Nanobody replacements against an Enterobacterales inner membrane protein

The target was an inner membrane protein from Enterobacterales, possibly a single domain of it. Its binding site was mostly helical and mixed acidic side chains with hydrophobic ones.

Target sequence: MPLIPLREVAGWEHDLHAAMNNIQDEIDLVGESAASIDAYAATDPAECFAVLSEYFFSAPELFAPRFPALWQRFCHFYRQDPLARRRENGLQDEGDRRIVH

Starting nanobody (VHH): EVQLVESGGGLVQPGGSLRLSCAASGSISPILVMAWYRQAPGKGRELVAGINIIGKTNYADSVKGRFTISRDNAKNTLYLQMNSLRPEDTAVYYCAFLFLDPITMPTDTYWGQGTLVTVSS

Modelled complex:
């Protein structure tokens, strides 16, 4: 895990473990091929942080609504809000793939 | 309280087709994934197909190329088009929806009551 103040470590670990469990529940129900977040995120808190960092920048619409407490922690850690920037550009990354056969 | 209602099951001959539907009522939370499971008599429950909120899918090997899962996010409705049906597809088919509570982050899985599909000559 990255450098986090010692007094904040317990809160980060709690929120990362909750996200890991949430991601694992998705995988358990539909398998990795249909999971929206990379299964490596469910292995430990450091991998969860690393994978969610990729989504924070590349696909914030899959992260922020799903993990709002972690989203706030990530915005503070990285000192930016990628979802707000995406909304200002008038685009959501929904694409034409919302309904698939 | 969320309720899932399946429809579309029935009796069909081998080689026939059926379309299953599953609609959710009463939910305002996002549905992360939807899935069809089936359970044949005397066997365990198995995943048939799953689909996530952006349309990525997973199929059991036994149904690939014959079954197509789809979802309508606006209607919170899940579909399974079942073609080229075989006797081994005979089972009770269940839909399952994984809901997100974004405030506390726990997930809840809700299951339908099941709809019987019988494939018999």
């Amino acid at each position: 895990m990255p450098l986090i103040p010692l007094r904040e470590v317990a809160g980060w670990e709690h929120d990362l473990h909750a996200a890991m469990n949430n991601i694992q529940d998705e995988i358990d129900l539909v398998g990795e091929s249909a999971a929206s977040i990379d299964a490596y995120a469910a292995t430990d808190p450091a991998e969860c942080f690393a994978v969610l960092s990729e989504y924070f920048f590349s696909a914030p619409e899959l992260f922020a609504p799903r993990f709002p407490a972690l989203w706030q922690r990530f915005c503070h850690f990285y000192r930016q809000d990628p979802l707000a920037r995406r909304r200002e550009n008038g685009l959501q990354d929904e694409g034409d793939r919302r309904i698939v056969h | 309280e969320v309720q899932l209602v399946e429809s579309g099951g029935g009796l069909v001959q081998p080689g026939g087709s059926l379309r299953l539907s599953c609609a959710a009522s009463g939910s305002i939370s996002p549905i992360l994934v939807m899935a069809w499971y089936r359970q044949a008599p005397g066997k365990g429950r198995e995943l048939v197909a799953g689909i996530n909120i952006i349309g990525k899918t997973n199929y059991a090997d036994s149904v690939k190329g014959r079954f197509t899962i789809s979802r309508d996010n606006a209607k919170n409705t899940l579909y399974l088009q079942m073609n080229s049906l075989r006797p081994e597809d005979t089972a009770v088919y269940y839909c399952a929806f994984l809901f997100l509570d974004p405030i506390t982050m726990p997930t809840d899985t809700y299951w339908g009551q099941g709809t019987l599909v019988t494939v018999s000559s």

The site comprised two stretches of the target, Asp15 to Ser36 and Leu62 to Leu70. Numbering is sequential along each chain and follows no antibody scheme. All structures and binding effects described here were computed, and nothing was measured. A script made each variant from the running best, which changed only when a variant improved on it.

The first variant, A35W in CDR1 with K56M in CDR2, was computed to be strongly unfavorable against the starting design. Binder Ala35 had grazed target Leu29 and Val30, and binder Lys56 had brushed target Ser33 to Ala35. No reliable pose emerged, so crowding by the bulky tryptophan was only a plausible explanation.

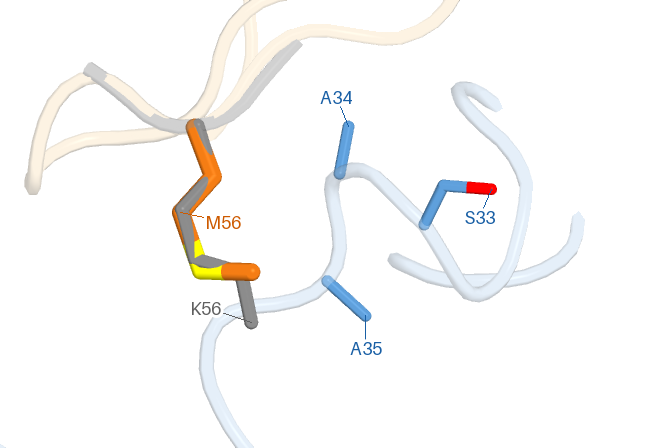
K56M laid onto the earlier pose, with the old side chain gray, the new one orange, and target Ser33, Ala34 and Ala35 blue. Throughout, dashed lines are the polar contacts of just the one model drawn; the text follows the consensus of the predictions, so the two can differ.

Pairing V33L in CDR1 with N58D in CDR2 was computed to be highly unfavorable. Binder Val33 had rested against target Glu26, Leu29 and Val30, while binder Asn58 had hydrogen-bonded to the Val30 backbone. The variant could not be placed with confidence. Leucine may have been too large, and aspartate lacks the amide with which asparagine donates hydrogen bonds.

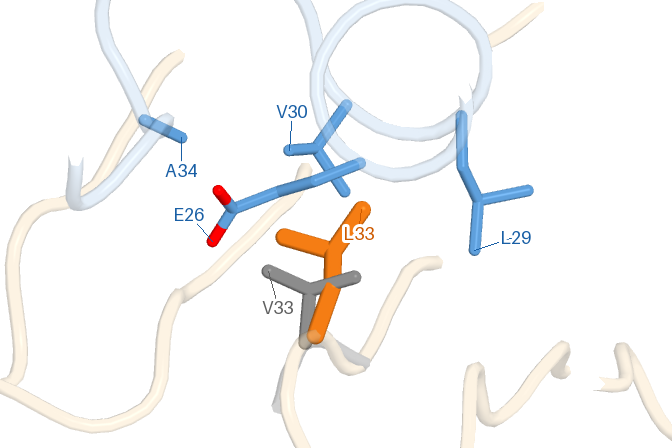
V33L laid onto the earlier pose, beside target Glu26, Leu29, Val30 and Ala34.

The CDR2 replacements N52G and N58M were computed to be unfavorable. The two asparagines had hydrogen-bonded to the target backbone at Ala34 and Val30, respectively. Glycine hardly reached Ala34, and methionine packed against it without a hydrogen bond, suggesting that nonpolar contact was a poor substitute here.

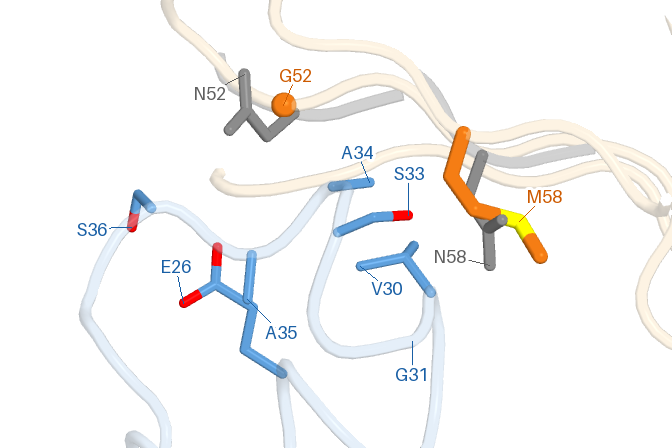
N58M and N52G with target Val30, Ser33, Ala34 and their neighbors.

In CDR1, I31V with V33A was computed to be favorable and became the running best. Binder position 31 had no lasting target contact in either form. Binder Ala33 only skimmed target Glu26, Leu29 and Val30, where valine had packed, yet binder Ala35 now settled against Leu29 and binder Thr107 against target Asp25. Binder Thr109 lost its contact with Leu29. A smaller residue at 33 may have let the helix sit closer, although neither replacement was tested alone.

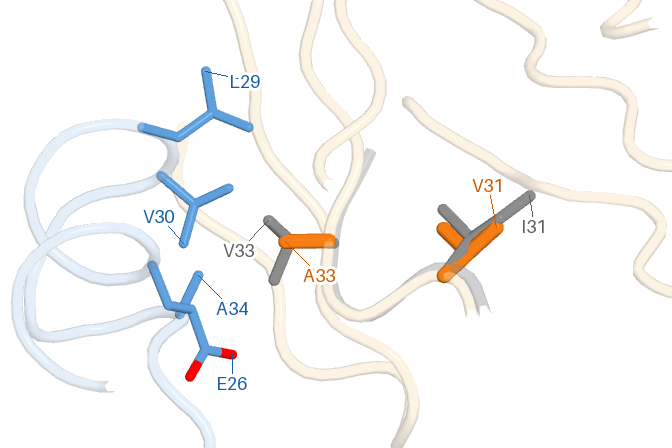
V33A and I31V with target Glu26, Leu29, Val30 and Ala34.

A variant carrying A35L and the CDR2 replacement T57P was computed to be very unfavorable. Binder Ala35 had packed against target Leu29, whereas binder Thr57 had only brushed target Ser33 and Ala34. No dependable pose remained. Leucine could have crowded the helix, or proline could have distorted the nanobody's backbone.

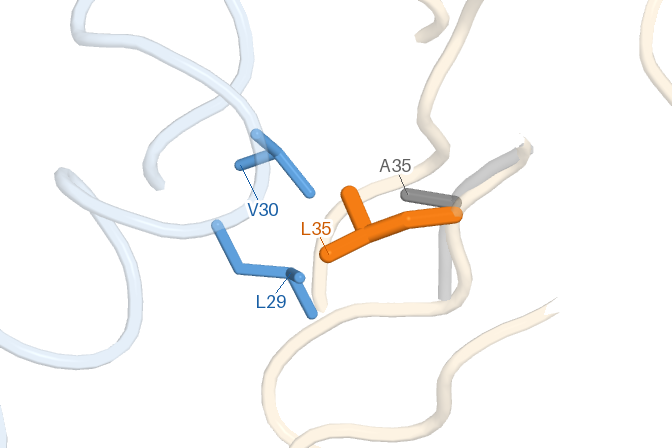
A35L laid onto the earlier pose, near target Leu29 and Val30.

M34K in CDR1 and P106R in CDR3 were together computed to be strongly favorable, and both joined I31V and V33A in the running best. Binder Lys34, like the methionine before it, barely reached the target, and position 106 made no stable contact before or after. Elsewhere, binder Met105 gained packing against target Asp15, Ala69 and Leu70, while binder Thr107 and Trp111 lost packing against target Asp25 and Leu29, respectively. Removing proline may have freed CDR3 to seat Met105, and positive charge may have suited the acidic site, but the contributions could not be separated.

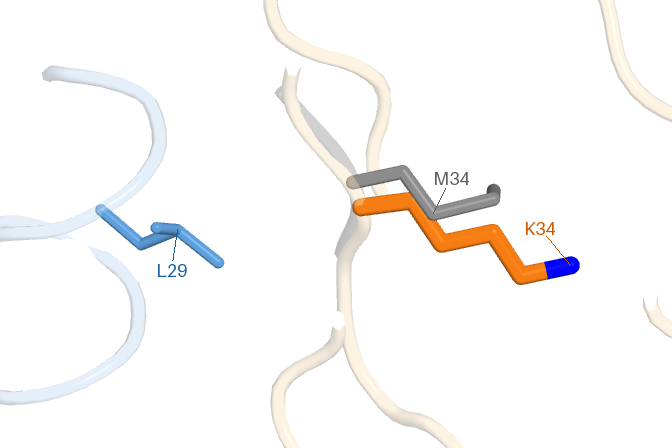
M34K shown with target Leu29.

The combination of N52E and M105Y was computed to be highly unfavorable. Binder Glu52 lost the hydrogen bond to target Ala34 and placed a negative charge near target Glu26. Binder Tyr105 kept much of methionine's packing and added hydrogen bonds to the backbone of target Ala69 and Leu70. The lost bond and repulsion at 52 seemed the likelier cause, though tyrosine could not be cleared.

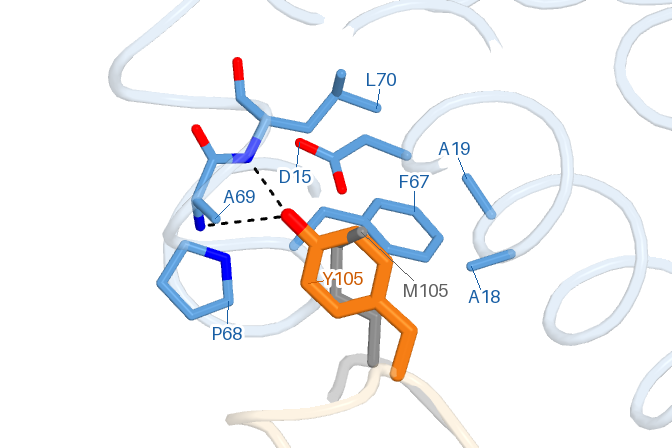
M105Y among target Asp15, Ala18, Ala19 and Phe67 to Leu70.

I53F and I54L, neighbors in CDR2, were computed to be about neutral and were not kept. Binder Phe53 reached target Ser36, where isoleucine had made no steady contact, and binder Leu54 preserved the packing against target Leu62. Binder Asn52 gained a hydrogen bond to target Glu26 but lost its own packing on Ser36. These rearrangements brought no clear predicted benefit.

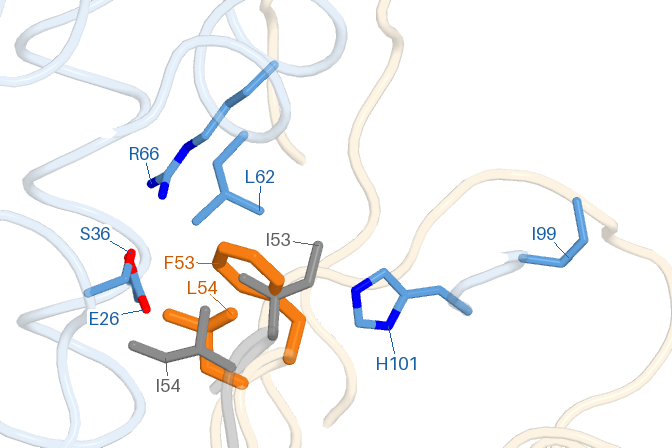
I53F and I54L with target residues including Glu26, Ser36, Leu62 and Arg66.

With L32D in CDR1 and L98F in CDR3, the result was computed to be strongly unfavorable. Binder Leu32 had lain against target Arg66, and aspartate made no steady contact despite its complementary charge. Binder Phe98 retained leucine's packing on target Asp25 and Glu26 and added Leu29, but binder Ala35 lost Leu29, and the backbone of binder Met105 lost its hydrogen bond to target Asn22. Either the missing leucine at 32 or the added bulk at 98 could have unsettled the interface.

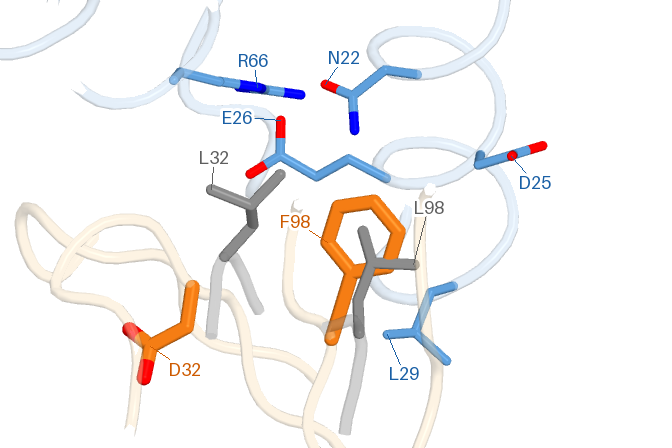
L98F and L32D with target Asn22, Asp25, Glu26, Leu29 and Arg66.

G50D in CDR2 with L100M in CDR3 was computed to be very unfavorable. Methionine packed against target Arg66 as leucine had. Binder Asp50 pressed on target Val30, which glycine had scarcely touched, and binder Tyr37 and Asn58 lost their hydrogen bonds to the target backbone at Asp28 and Val30. A side chain at 50 may have wedged the surfaces apart.

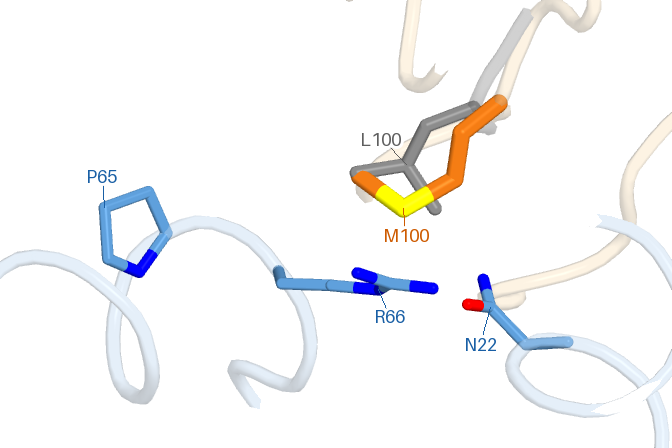
L100M beside target Asn22, Pro65 and Arg66.

The variant with N52K and K56Y was computed to be unfavorable. Binder Lys52 packed against target Glu26 and Val30 but gave up the hydrogen bond to Ala34. Binder Tyr56 lost lysine's packing on target Ala34, and binder Asn58 lost its bond to target Ser33. A positive charge near Glu26 apparently did not make up for these losses.

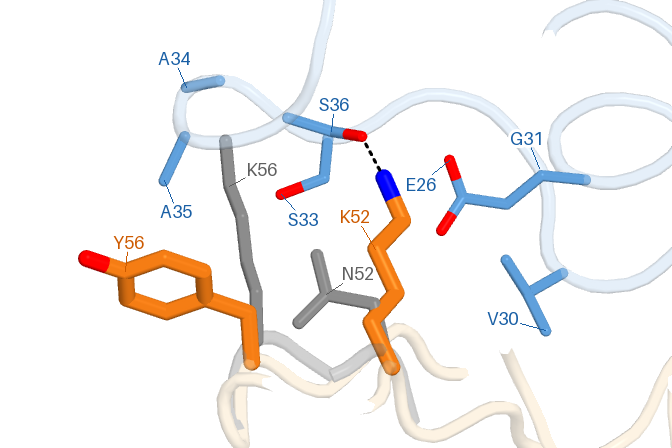
N52K and K56Y with target Glu26, Val30 and Ser33 to Ser36.

Together, G50E and M105S were computed to be strongly unfavorable. Binder Glu50 packed against target Val30 and Ala34, and the same backbone hydrogen bonds disappeared as with aspartate there. Binder Ser105 kept its backbone bond to target Asn22 and bonded to the backbone of Arg66, but lost all of methionine's packing. Both replacements plausibly did harm.

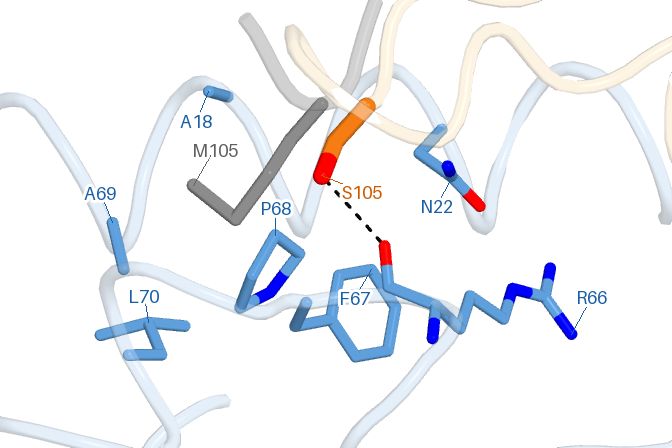
M105S with target Ala18, Asn22 and Arg66 to Leu70.

A33S with the CDR3 replacement T104D was computed to make little difference, leaving the running best unchanged. Binder Ser33 hydrogen-bonded to target Glu26 and packed against it and Val30, both of which alanine had only skimmed. Binder position 104 grazed target Ala18 either way. Binder Met105 lost packing on target Ala18 and Leu70, which may have offset the new bond.

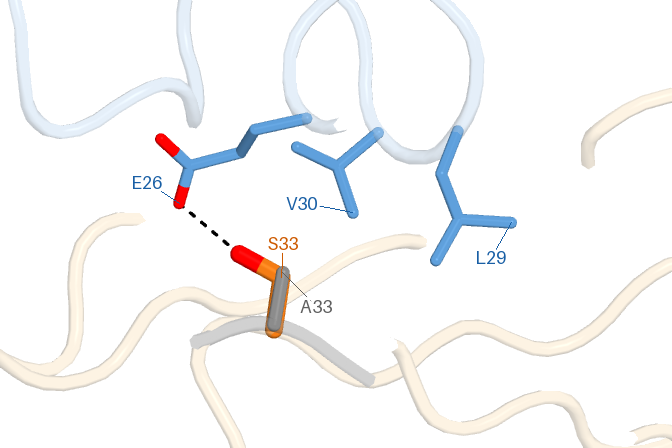
A33S beside target Glu26, Leu29 and Val30.

Combining A35M with N58F was computed to be highly unfavorable. Binder Ala35 had fitted against target Leu29, and binder Asn58 had hydrogen-bonded to target Val30 and Ser33. The new pose was too uncertain to interpret, but methionine needs more room than alanine, and a phenyl ring cannot make those bonds.

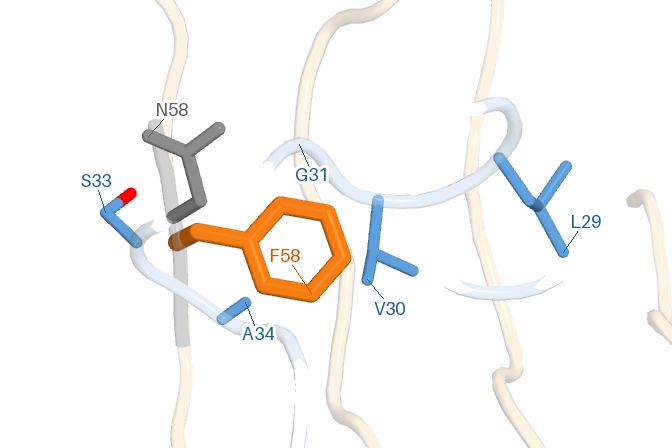
N58F laid onto the earlier pose, near target Leu29 to Gly31, Ser33 and Ala34.

N52Q and L98V were computed to be very unfavorable as a pair. Binder Asn52 had bonded to the backbone of target Ala34, and binder Leu98 had covered target Asp25 and Glu26. Although both replacements were chemically conservative, no trustworthy pose was found, suggesting that side-chain length mattered at one or both positions.

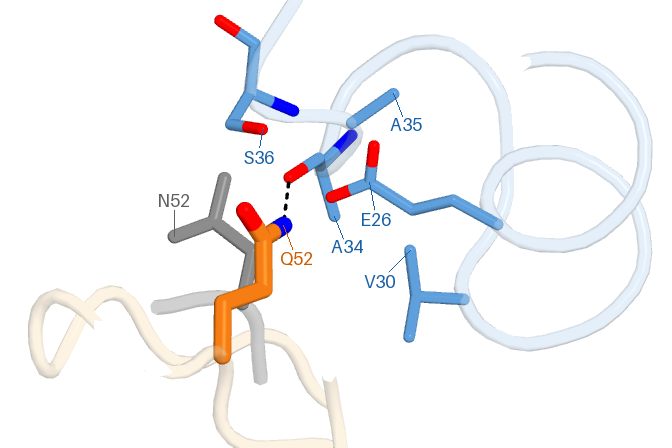
N52Q with target Glu26, Val30 and Ala34 to Ser36.

In CDR3, F97M with L100E was computed to be roughly neutral and was not carried forward. Binder position 97 stayed in marginal contact with target Leu29. Binder Glu100 kept leucine's packing on target Arg66 and added a hydrogen bond to Asn22, while binder Met105 lost target Pro68, Ala69 and Leu70. The gains and losses may have canceled.

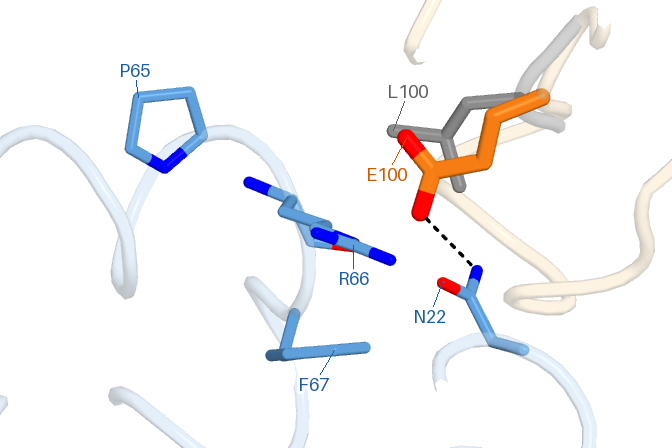
L100E with target Asn22, Pro65, Arg66 and Phe67.

The replacements A35H and T107V were computed to be strongly unfavorable. Binder Thr107 had packed against target Asn22 and hydrogen-bonded to Asp25, and valine lacks its hydroxyl. The nanobody adopted a different pose, with its Val107 on target Glu26 and its His35 bonded to the backbone of target Ala34 instead of packing on Leu29. These new contacts probably reflected displacement from the earlier fit.

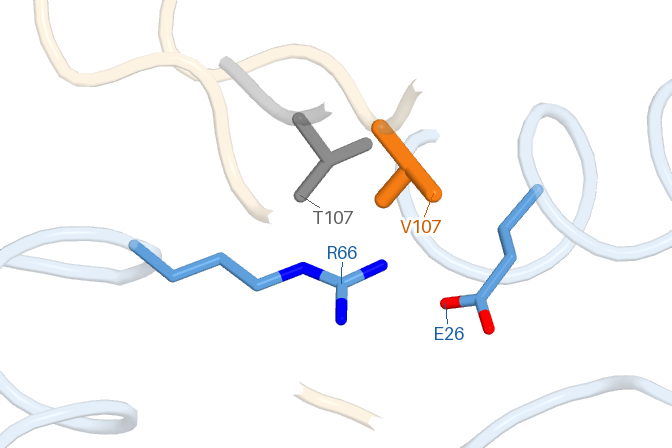
T107V with the old binder laid onto the new pose, near target Glu26 and Arg66.

For N52M with L100Y, the effect was computed to be highly unfavorable. Binder Met52 packed against target Glu26, Val30 and Ala34 without asparagine's hydrogen bond. Binder Tyr100 stayed on target Arg66, and binder Met105 lost target Pro68 to Leu70. That same loss had accompanied the neutral variant containing L100E, which pointed toward position 52 without isolating it.

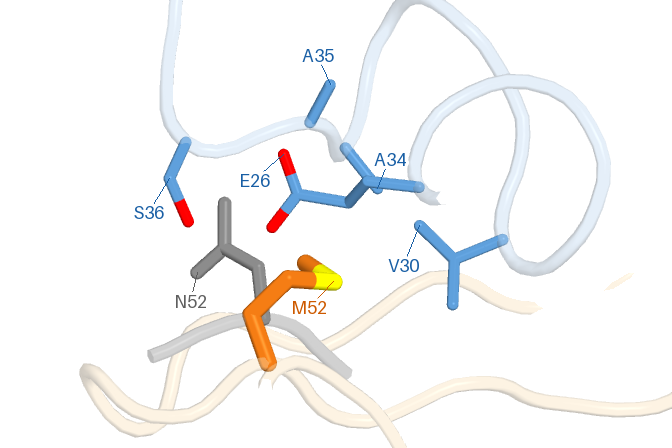
N52M beside target Glu26, Val30 and Ala34 to Ser36.

A35I with A96Y, at the base of CDR3, was computed to be very unfavorable. Both binder alanines had faced target Leu29, with Ala35 packing against it and Ala96 just touching. The complex could not be modeled confidently, perhaps because the larger side chains left that leucine no room.

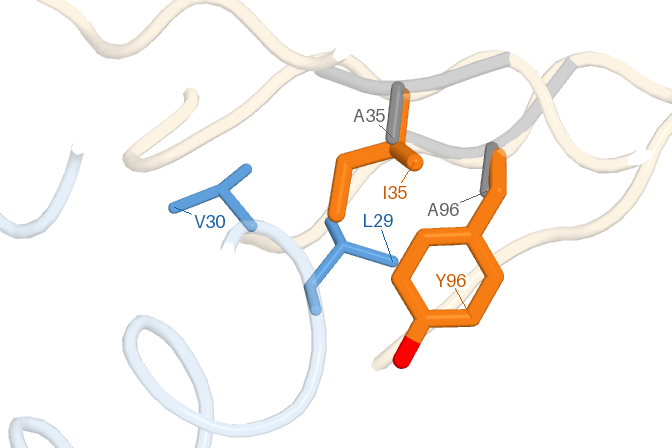
A35I and A96Y laid onto the earlier pose, near target Leu29 and Val30.

The best design overall carried I31V, V33A, M34K and P106R. Relative to the start, this set was computed to be strongly favorable, and its interface was predicted with confidence.

Final sequence: EVQLVESGGGLVQPGGSLRLSCAASGSISPVLAKAWYRQAPGKGRELVAGINIIGKTNYADSVKGRFTISRDNAKNTLYLQMNSLRPEDTAVYYCAFLFLDPITMRTDTYWGQGTLVTVSS

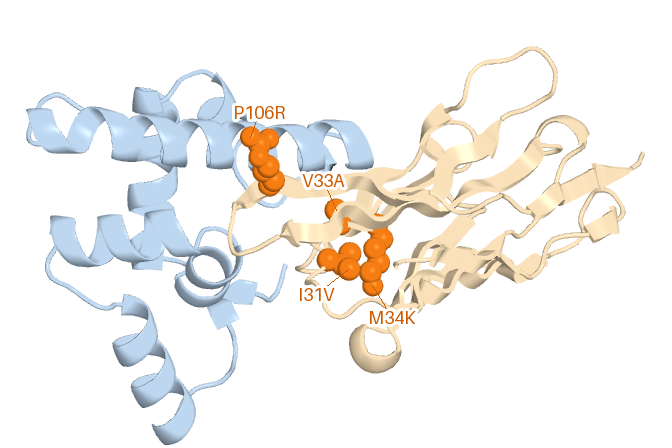
The whole final complex, with the target pale blue, the binder pale orange, and side chains that differ from the start as orange spheres.

Overall, the predictions favored small binder residues opposite target Leu29 and Val30: alanine or serine at 33, alanine at 35 and glycine at 50, with framework Tyr37 and Leu47 supplying packing. They also favored asparagine at binder positions 52 and 58, which, along with Tyr37, hydrogen-bonded to the target backbone. Binder Leu32 and Leu100 lay against target Arg66, although a variant with glutamate at 100 was tolerated. In CDR3, the preferred arrangement had Leu98 over target Asp25 and Glu26, Thr107 bonded to target Asp25, and a flexible, hydrophobic Met105 spanning target Asp15, Ala18 and Phe67 to Leu70.

The predictions disfavored every variant that enlarged binder Ala35, put an acid at 32 or 50, or replaced Asn52, Asn58, Leu98, Met105 or Thr107. Because replacements always came in pairs, these preferences remained inferences, best supported at 35 and 52. The predicted gains came from trimming side chains and adding positive charge beside the main contact residues while leaving those residues in place.